User: The target is a STAS domain-containing protein from Acinetobacter.

Target sequence: MSLLTKNENQYILLDSSINYLDSTAYLSLIFLNGEELTLKSTHLLSVGYTFIYYIKDNQSIKIHINPSSEQTIHKLQLLFDEALNYELSFE

Starting nanobody: QVQLVESGGGLVQAGGSLRLSCGASGTTFIFKIMGWYRQASGKQRELVASIHYEGLTLYADSVKGRFTISRDNAKNTVYLQMNSLKPEDTAVYYCKAFDWEGGRSYIYWGQGTQVTVSS

Backbone model:
């Protein structure tokens, strides 16, 4: 697995959400550039204030993000914790 | 049915200006994101500018400082003011509306308007 870094200021995070299917939590991130990123929660490796790491196609990807507000990044961090706890409840 | 209609395209000399408009009809819904994309002949469609309904904007580096996106939420209309136009701005310009609710995404595209910048 190789790390790919995307250093574009095109990723302004506007919102995030969580959805469940069976024992899996999925996180969706929505950006001002019109892109939507949906991941299994186990594929989102970490959420920093200005970046996220995630797995796609067996590769680790880092993207630089700008949250639209402090509340926006805090919401994502809470949903990330929620998703992890949900999936741990099935172990 | 939701329909996006662009207007304001045309032929203009380099250094000139154009103002594009895109109105949404068939809905009273105010989209969270509206934007402009362009596609030059033989190339992929690319983001030009995007605007959130609360006013936050994003521009492609190639147009920053020359183009200004704005919107009128009451008219459900987005605008693109294009100044200091260059031949490389020649493309079909598409309006996009994007929203999401309840885990679903709603994406609408306009038919496009041609912008041609001559040297």
């Amino acid at each position: 697995m190789s790390l790919l870094t995307k250093n574009e200021n095109q990723y302004i995070l506007l919102d995030s959400s969580i959805n469940y299917l069976d024992s899996t939590a999925y996180l969706s991130l929505i950006f001002l550039n019109g892109e939507e990123l949906t991941l299994k929660s186990t594929h989102l490796l970490s959420v920093g204030y200005t970046f996220i790491y995630y797995i796609k196609d067996n590769q680790s990807i880092k993207i630089h993000i700008n949250p639209s507000s402090e509340q926006t990044i805090h919401k994502l961090q809470l949903l990330f914790d929620e998703a992890l706890n949900y999936e741990l409840s099935f172990e | 049915q939701v329909q996006l209609v662009e207007s304001g395209g045309g032929l203009v000399q380099a250094g000139g200006s154009l103002r594009l408009s895109c109105g949404a009809s068939g809905t009273t819904f105010i989209f969270k994101i509206m934007g402009w994309y362009r596609q030059a002949s033989g190339k992929q469609r690319e983001l030009v500018a995007s605007i959130h309904y609360e006013g936050l904007t994003l521009y492609a580096d190639s147009v920053k400082g020359r183009f200004t996106i704005s919107r009128d939420n009451a008219k459900n209309t987005v605008y693109l003011q294009m100044n200091s136009l260059k031949p490389e701005d020649t493309a079909v310009y598409y309006c996009k509306a994007f929203d999401w609710e309840g885990g679903r995404s709603y994406i609408y595209w306009g038919q496009g308007t041609q912008v041609t910048v001559s040297s």

Every structure and outcome here is a model's prediction, and none comes from an experiment. What do S50T and Y59Q do to the binder?

Advisor: The modelled interaction gets weaker, so the starting design remains the parent, the best so far. Both positions, numbered sequentially along the chain, lie in CDR2. S50 rests against target L32 and hydrogen-bonds to its backbone, while Y59 only grazes target Q10. The variant cannot be placed reliably, though threonine's extra methyl may crowd that bond.

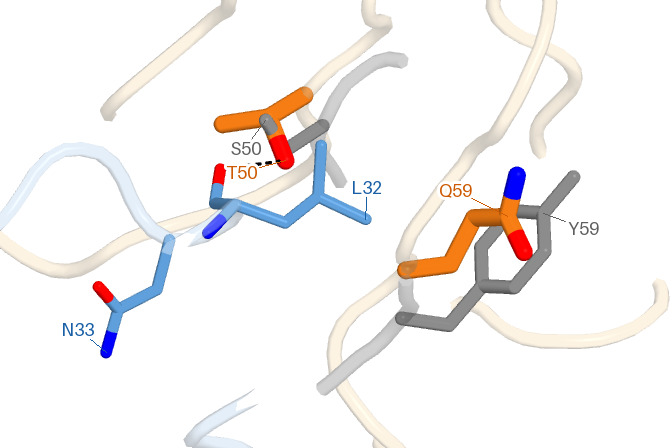
S50T and Y59Q near target L32 and N33, with old side chains gray, new ones orange and target residues blue. The close-ups each come from a single predicted structure, whose polar contacts are dashed; the text follows the consensus of the predictions, so the two can differ.

User: What about T57V with L58T?

Advisor: They are expected to hurt. In CDR2, T57 hardly reaches the target, but L58 lies against target Q10, L32 and N33. A shorter, polar threonine may cover that patch poorly, although the new arrangement is uncertain.

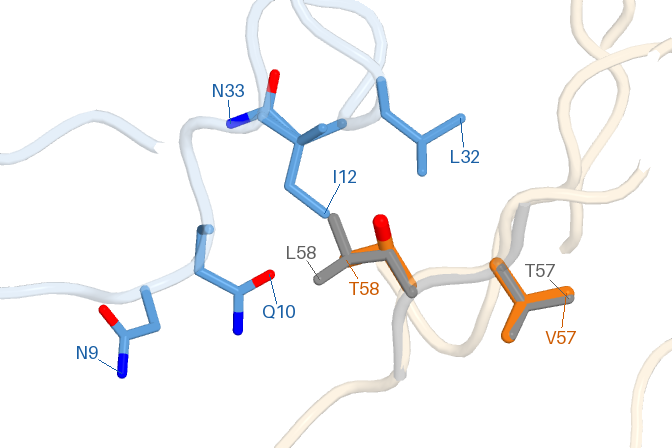
T57V and L58T overlaid on the parent's pose, near target Q10, I12, L32 and N33.

User: And L58P with Y59N?

Advisor: The modelled interaction gets far weaker, and no trustworthy pose emerges. Proline removes the leucine that meets target L32 and N33, and could also distort the binder's backbone. The share due to Y59N is unknown.

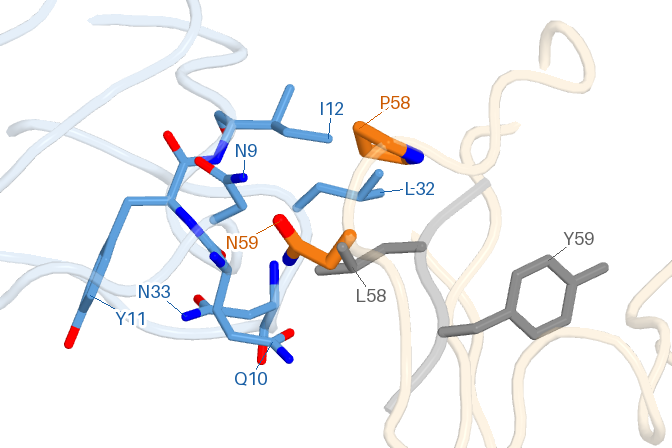
L58P and Y59N superimposed on the parent's pose, beside target Q10, L32 and N33.

User: How do G103W and S105G fare in CDR3?

Advisor: This step is expected to hurt. G103 skims target N19, and S105 hydrogen-bonds to target E36. Glycine has no hydroxyl for that bond and tryptophan may be too bulky, but without a dependable structure both explanations are tentative.

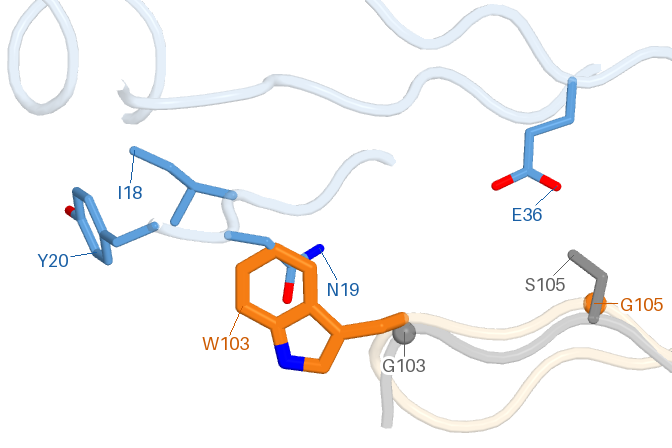
G103W and S105G laid over the parent's pose, with target N19 and E36.

User: What happens with L56I and L58N?

Advisor: The modelled interaction weakens. Both CDR2 leucines sit against target L32, and their replacements have no reliable placement. Reshaping one and making the other polar plausibly spoils the fit around that hydrophobic side chain.

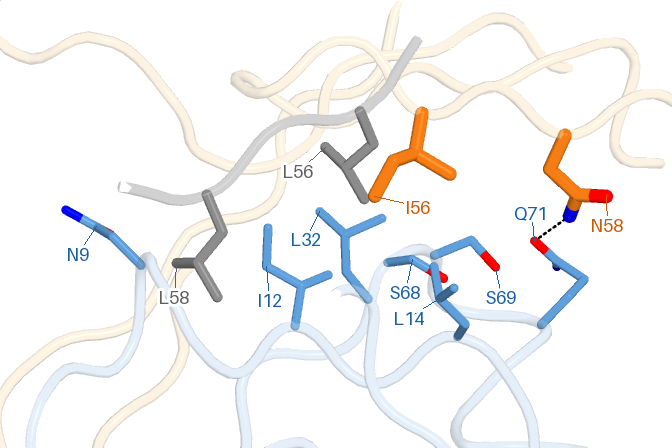
L56I and L58N among target I12, L14, L32 and S68.

User: What about F98M with G103P?

Advisor: The modelled interaction gets stronger, and this becomes the parent. In CDR3, F98 lies against target I30 and G34, whereas flexible M98 meets G34 and E36. P103 settles onto target N19, which glycine only brushes, and its ring may also steady the loop. Either swap could be responsible.

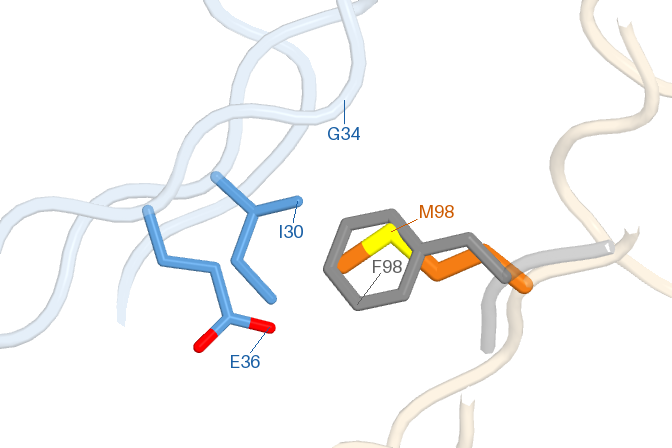
F98M beside target I30, G34 and E36.

User: And I51M with S105P?

Advisor: They are expected to hurt badly. I51 in CDR2 makes only glancing contact with target L32, while S105 bonds to target E36. The variant's pose is unresolved, but proline lacks the bonding hydroxyl and may bend CDR3 unfavorably.

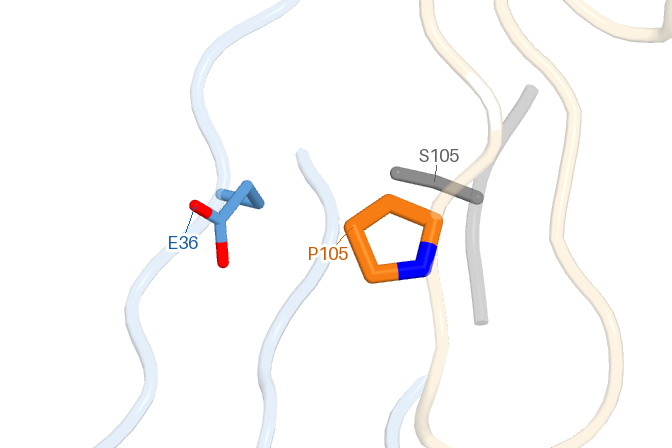
S105P next to target E36.

User: How about I33L and S105T?

Advisor: These are expected to help, and both carry forward. L33 in CDR1 touches target L14 and L32, as isoleucine does, and T105 keeps the hydrogen bond to target E36. Elsewhere, binder M98 trades contact with target E36 for I30, and binder S50 stops packing against target L32. The swaps preserve the chemistry, so a subtler improvement in shape may explain the gain.

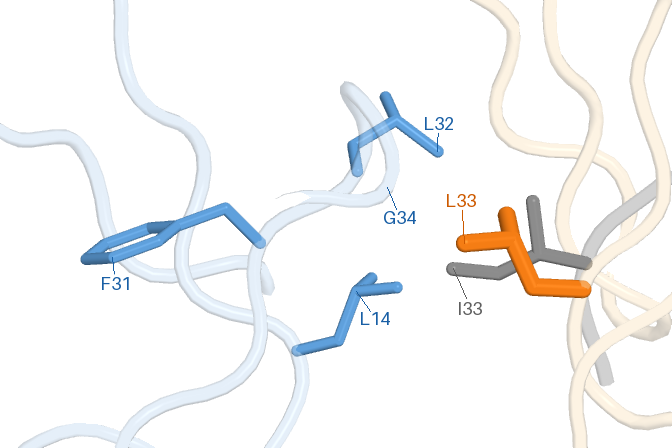
I33L with target L14, F31, L32 and G34.

User: What do F31I and T57Y do?

Advisor: They strengthen the modelled interaction, giving a new parent. Binder position 31 in CDR1 has no lasting target contact before or after, and position 57 still only grazes target L32. Binder L56 gains a contact with target S68, which might reflect a shift in CDR2, but the swapped residues' own contacts do not explain the result.

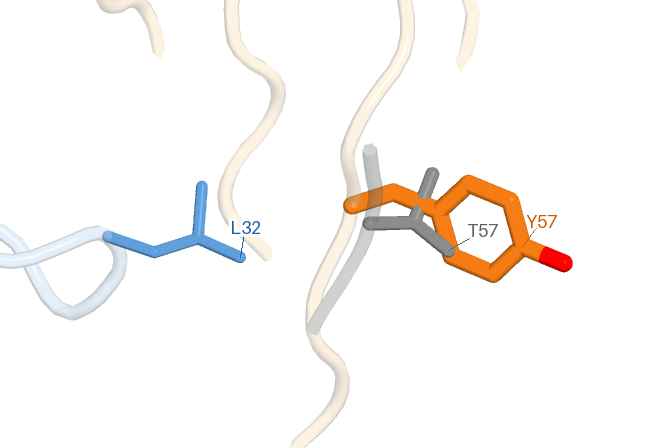
T57Y near target L32.

User: What about L33G with P103I?

Advisor: The modelled interaction becomes much weaker. In the parent, L33 covers target L14 and L32, and P103 rests on target S17 and N19. The variant finds no convincing pose. Glycine probably leaves a hydrophobic gap, and losing proline may loosen CDR3.

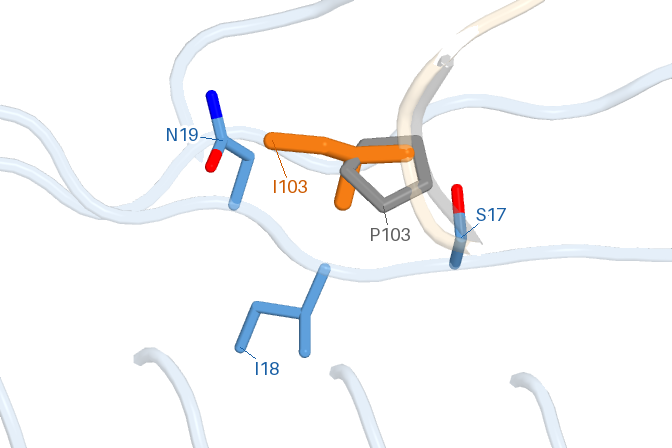
P103I overlaid on the parent's pose, by target S17, I18 and N19.

User: And P103Q with T105H?

Advisor: The pair is expected to hurt. Q103 gains a hydrogen bond to target N19, and H105 keeps one to target E36 while also reaching I30. Those additions look attractive, but proline's contact with target S17 disappears, and that contact or the ring's rigidity may be worth more.

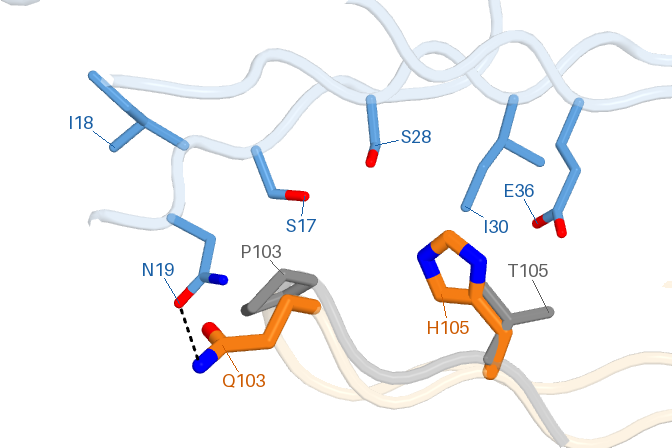
P103Q and T105H with target S17, N19, I30 and E36.

User: How do L56M and P103D fare?

Advisor: They leave the modelled interaction weaker. M56 retains target L32 and S68 and adds L14, while D103 keeps target N19 but loses S17. Putting a charge in place of proline's ring may outweigh anything methionine adds, though the swaps cannot be separated.

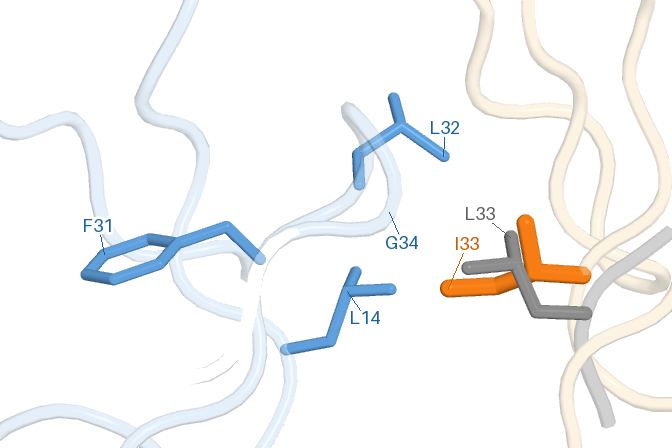
L56M amid target I12, L14, L32 and S68.

User: What about L58A and T105S?

Advisor: This step is expected to hurt. A58 still touches target L32 but no longer reaches N33. S105 preserves the hydrogen bond to target E36 without threonine's packing against it. Both swaps trim carbon from the interface, which suggests that close surface contact matters alongside the bond.

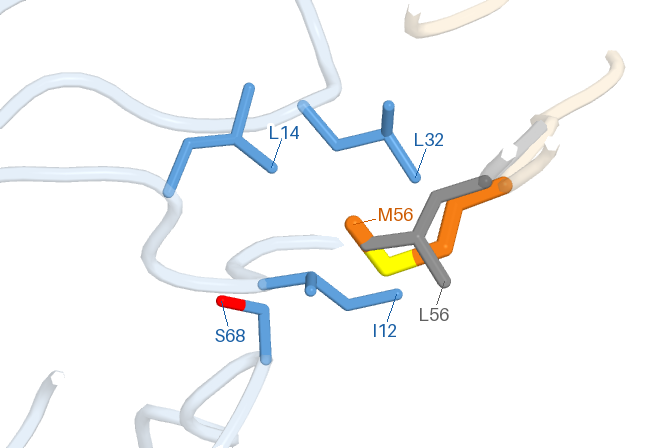
L58A near target N9, L32 and N33.

User: What happens with L33I and M98K?

Advisor: The modelled interaction gets far weaker. I33 still meets target L14 and L32. K98 forms a salt bridge with target E36 and a hydrogen bond to the G34 backbone, but gives up methionine's packing on target I30 and G34. Binder L56 also loses target L32. The polar bonds may not repay the lost packing and the cost of stripping water from lysine.

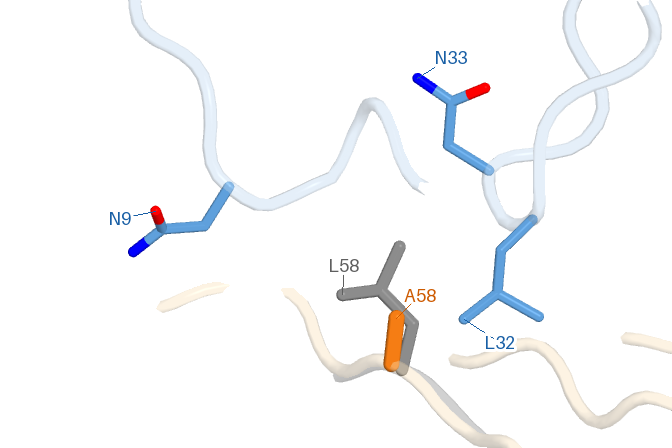
L33I and M98K with target L14, I30, L32, G34 and E36.

User: And L33I with P103G?

Advisor: Restoring these two starting residues is expected to hurt greatly. I33 holds target L14 but loses L32, and G103 merely skims target S17 and N19. The losses spread: binder L56 leaves target L32, binder M98 leaves target I30, and the backbone of binder G102 loses its hydrogen bond to target S17. Leucine, proline or both may therefore help position other parts of the binder.

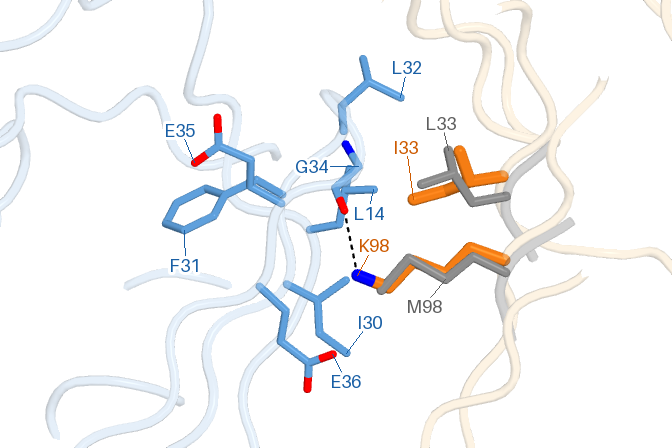
L33I beside target L14, F31, L32 and G34.

User: How about P103R and T105A?

Advisor: A much weaker modelled interaction results. R103 contacts target N19 but lacks proline's contact with S17. Alanine has no hydroxyl, so A105 loses the hydrogen bond to target E36 and scarcely touches it. CDR3 seems to lose support at two points together.

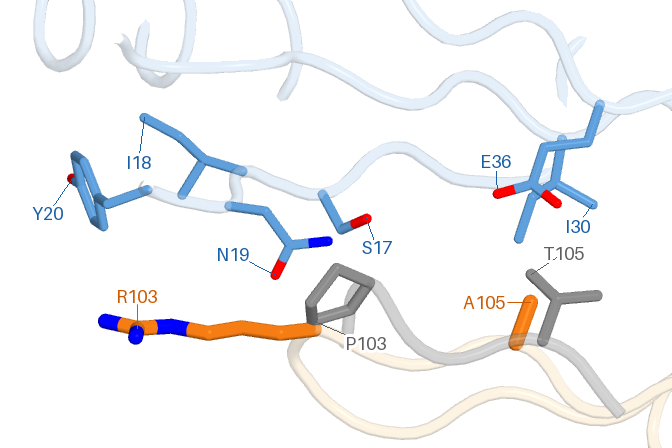
P103R and T105A near target S17, N19, I30 and E36.

User: What do S50P and P103L do?

Advisor: They weaken the modelled interaction sharply. P50 touches target L32 but cannot donate serine's hydrogen bond to its backbone. L103 keeps target N19 and exchanges S17 for S28. Binder Y37 and K96 also lose their bonds to the backbone of target N33 and G34, and binder M98 loses target I30, suggesting that the binder sits differently along this loop.

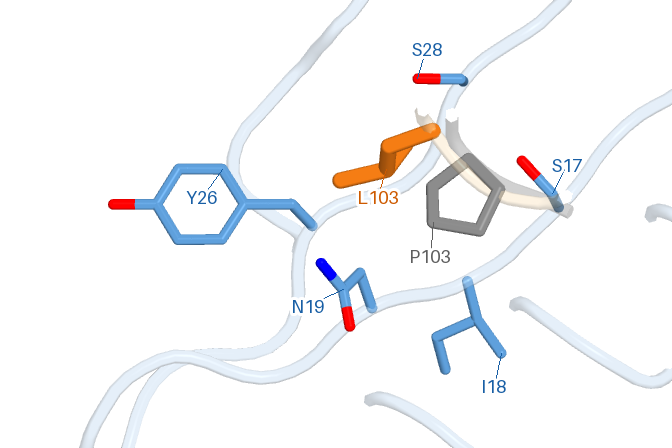
P103L with target S17, N19, Y26 and S28.

User: And L33V with H52D?

Advisor: These are expected to hurt a great deal. The shorter V33 keeps target L32 but falls short of L14. In CDR2, H52 leans on target L14, which D52 hardly reaches. Binder S50 regains packing against target L32, but target L14 loses two partners, and a carboxylate is probably a poor neighbor for it.

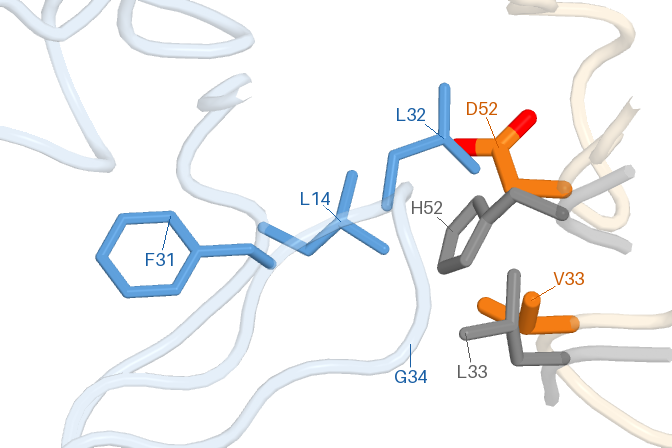
L33V and H52D around target L14 and L32.

User: What about L33F and L58H?

Advisor: The modelled interaction is far weaker, with no credible placement for the variant. The parent's two leucines both contact target L32, with L33 also on target L14 and L58 on target N33. Rigid rings may fit these spaces poorly.

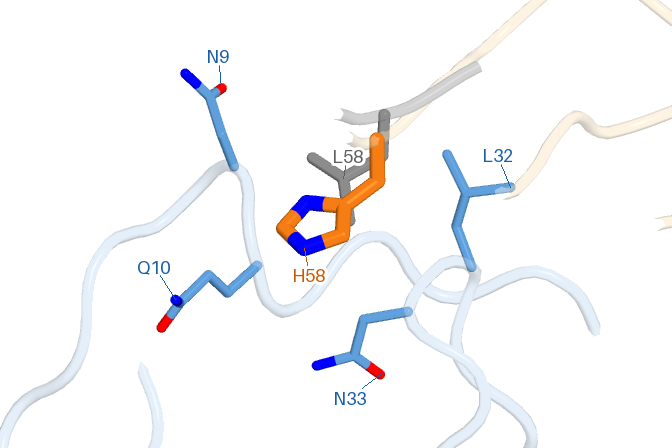
L58H beside target N9, Q10, L32 and N33.

User: Which design comes out best overall?

Advisor: It is the parent carrying F31I, I33L, T57Y, F98M, G103P and S105T. Its modelled interaction is far stronger than the starting design's, and its interface is predicted with moderate confidence.

Final sequence: QVQLVESGGGLVQAGGSLRLSCGASGTTFIIKLMGWYRQASGKQRELVASIHYEGLYLYADSVKGRFTISRDNAKNTVYLQMNSLKPEDTAVYYCKAMDWEGPRTYIYWGQGTQVTVSS

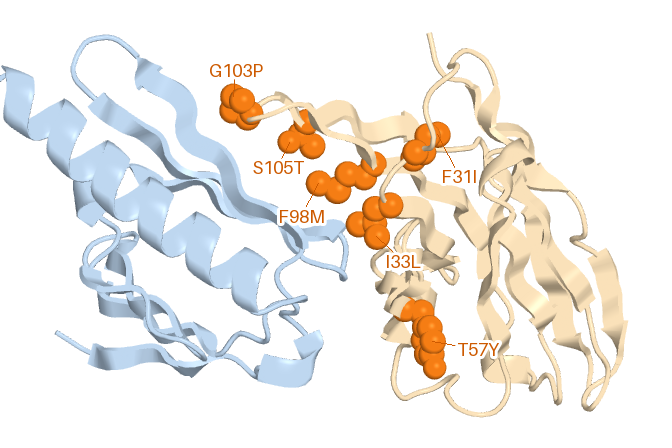
The whole final complex, with the target pale blue, the binder pale orange and side chains that differ from the start as orange spheres.

User: What does this target want from a binder?

Advisor: The predictions favor close, mostly hydrophobic cover over target L14, I30 and L32. The binder supplies it with leucines at 33, 56 and 58, histidine at 52, methionine at 98 and tryptophan at 100, which also hydrogen-bonds to target D15. Along the target's L32 to G34 stretch, binder S50, framework Y37 and K96 bond to the backbone, while framework L47 rests on target N33. Binder Y37, L47, K96 and W100 are never swapped, so their value is inferred from contacts alone.

In CDR3, the predictions prefer proline at 103 against target S17 and N19, next to binder G102's backbone bond, and threonine at 105, which both bonds to and packs against target E36.

They disfavor shrinking the leucines at 33 and 58 or replacing them with rings, putting proline at 50, 58 or 105, and adding charge at 52, 98 or 103. Because every step pairs two swaps, these single-position preferences remain inferences. Across the steps, new polar bonds that come with a loss of existing packing are not predicted to pay off.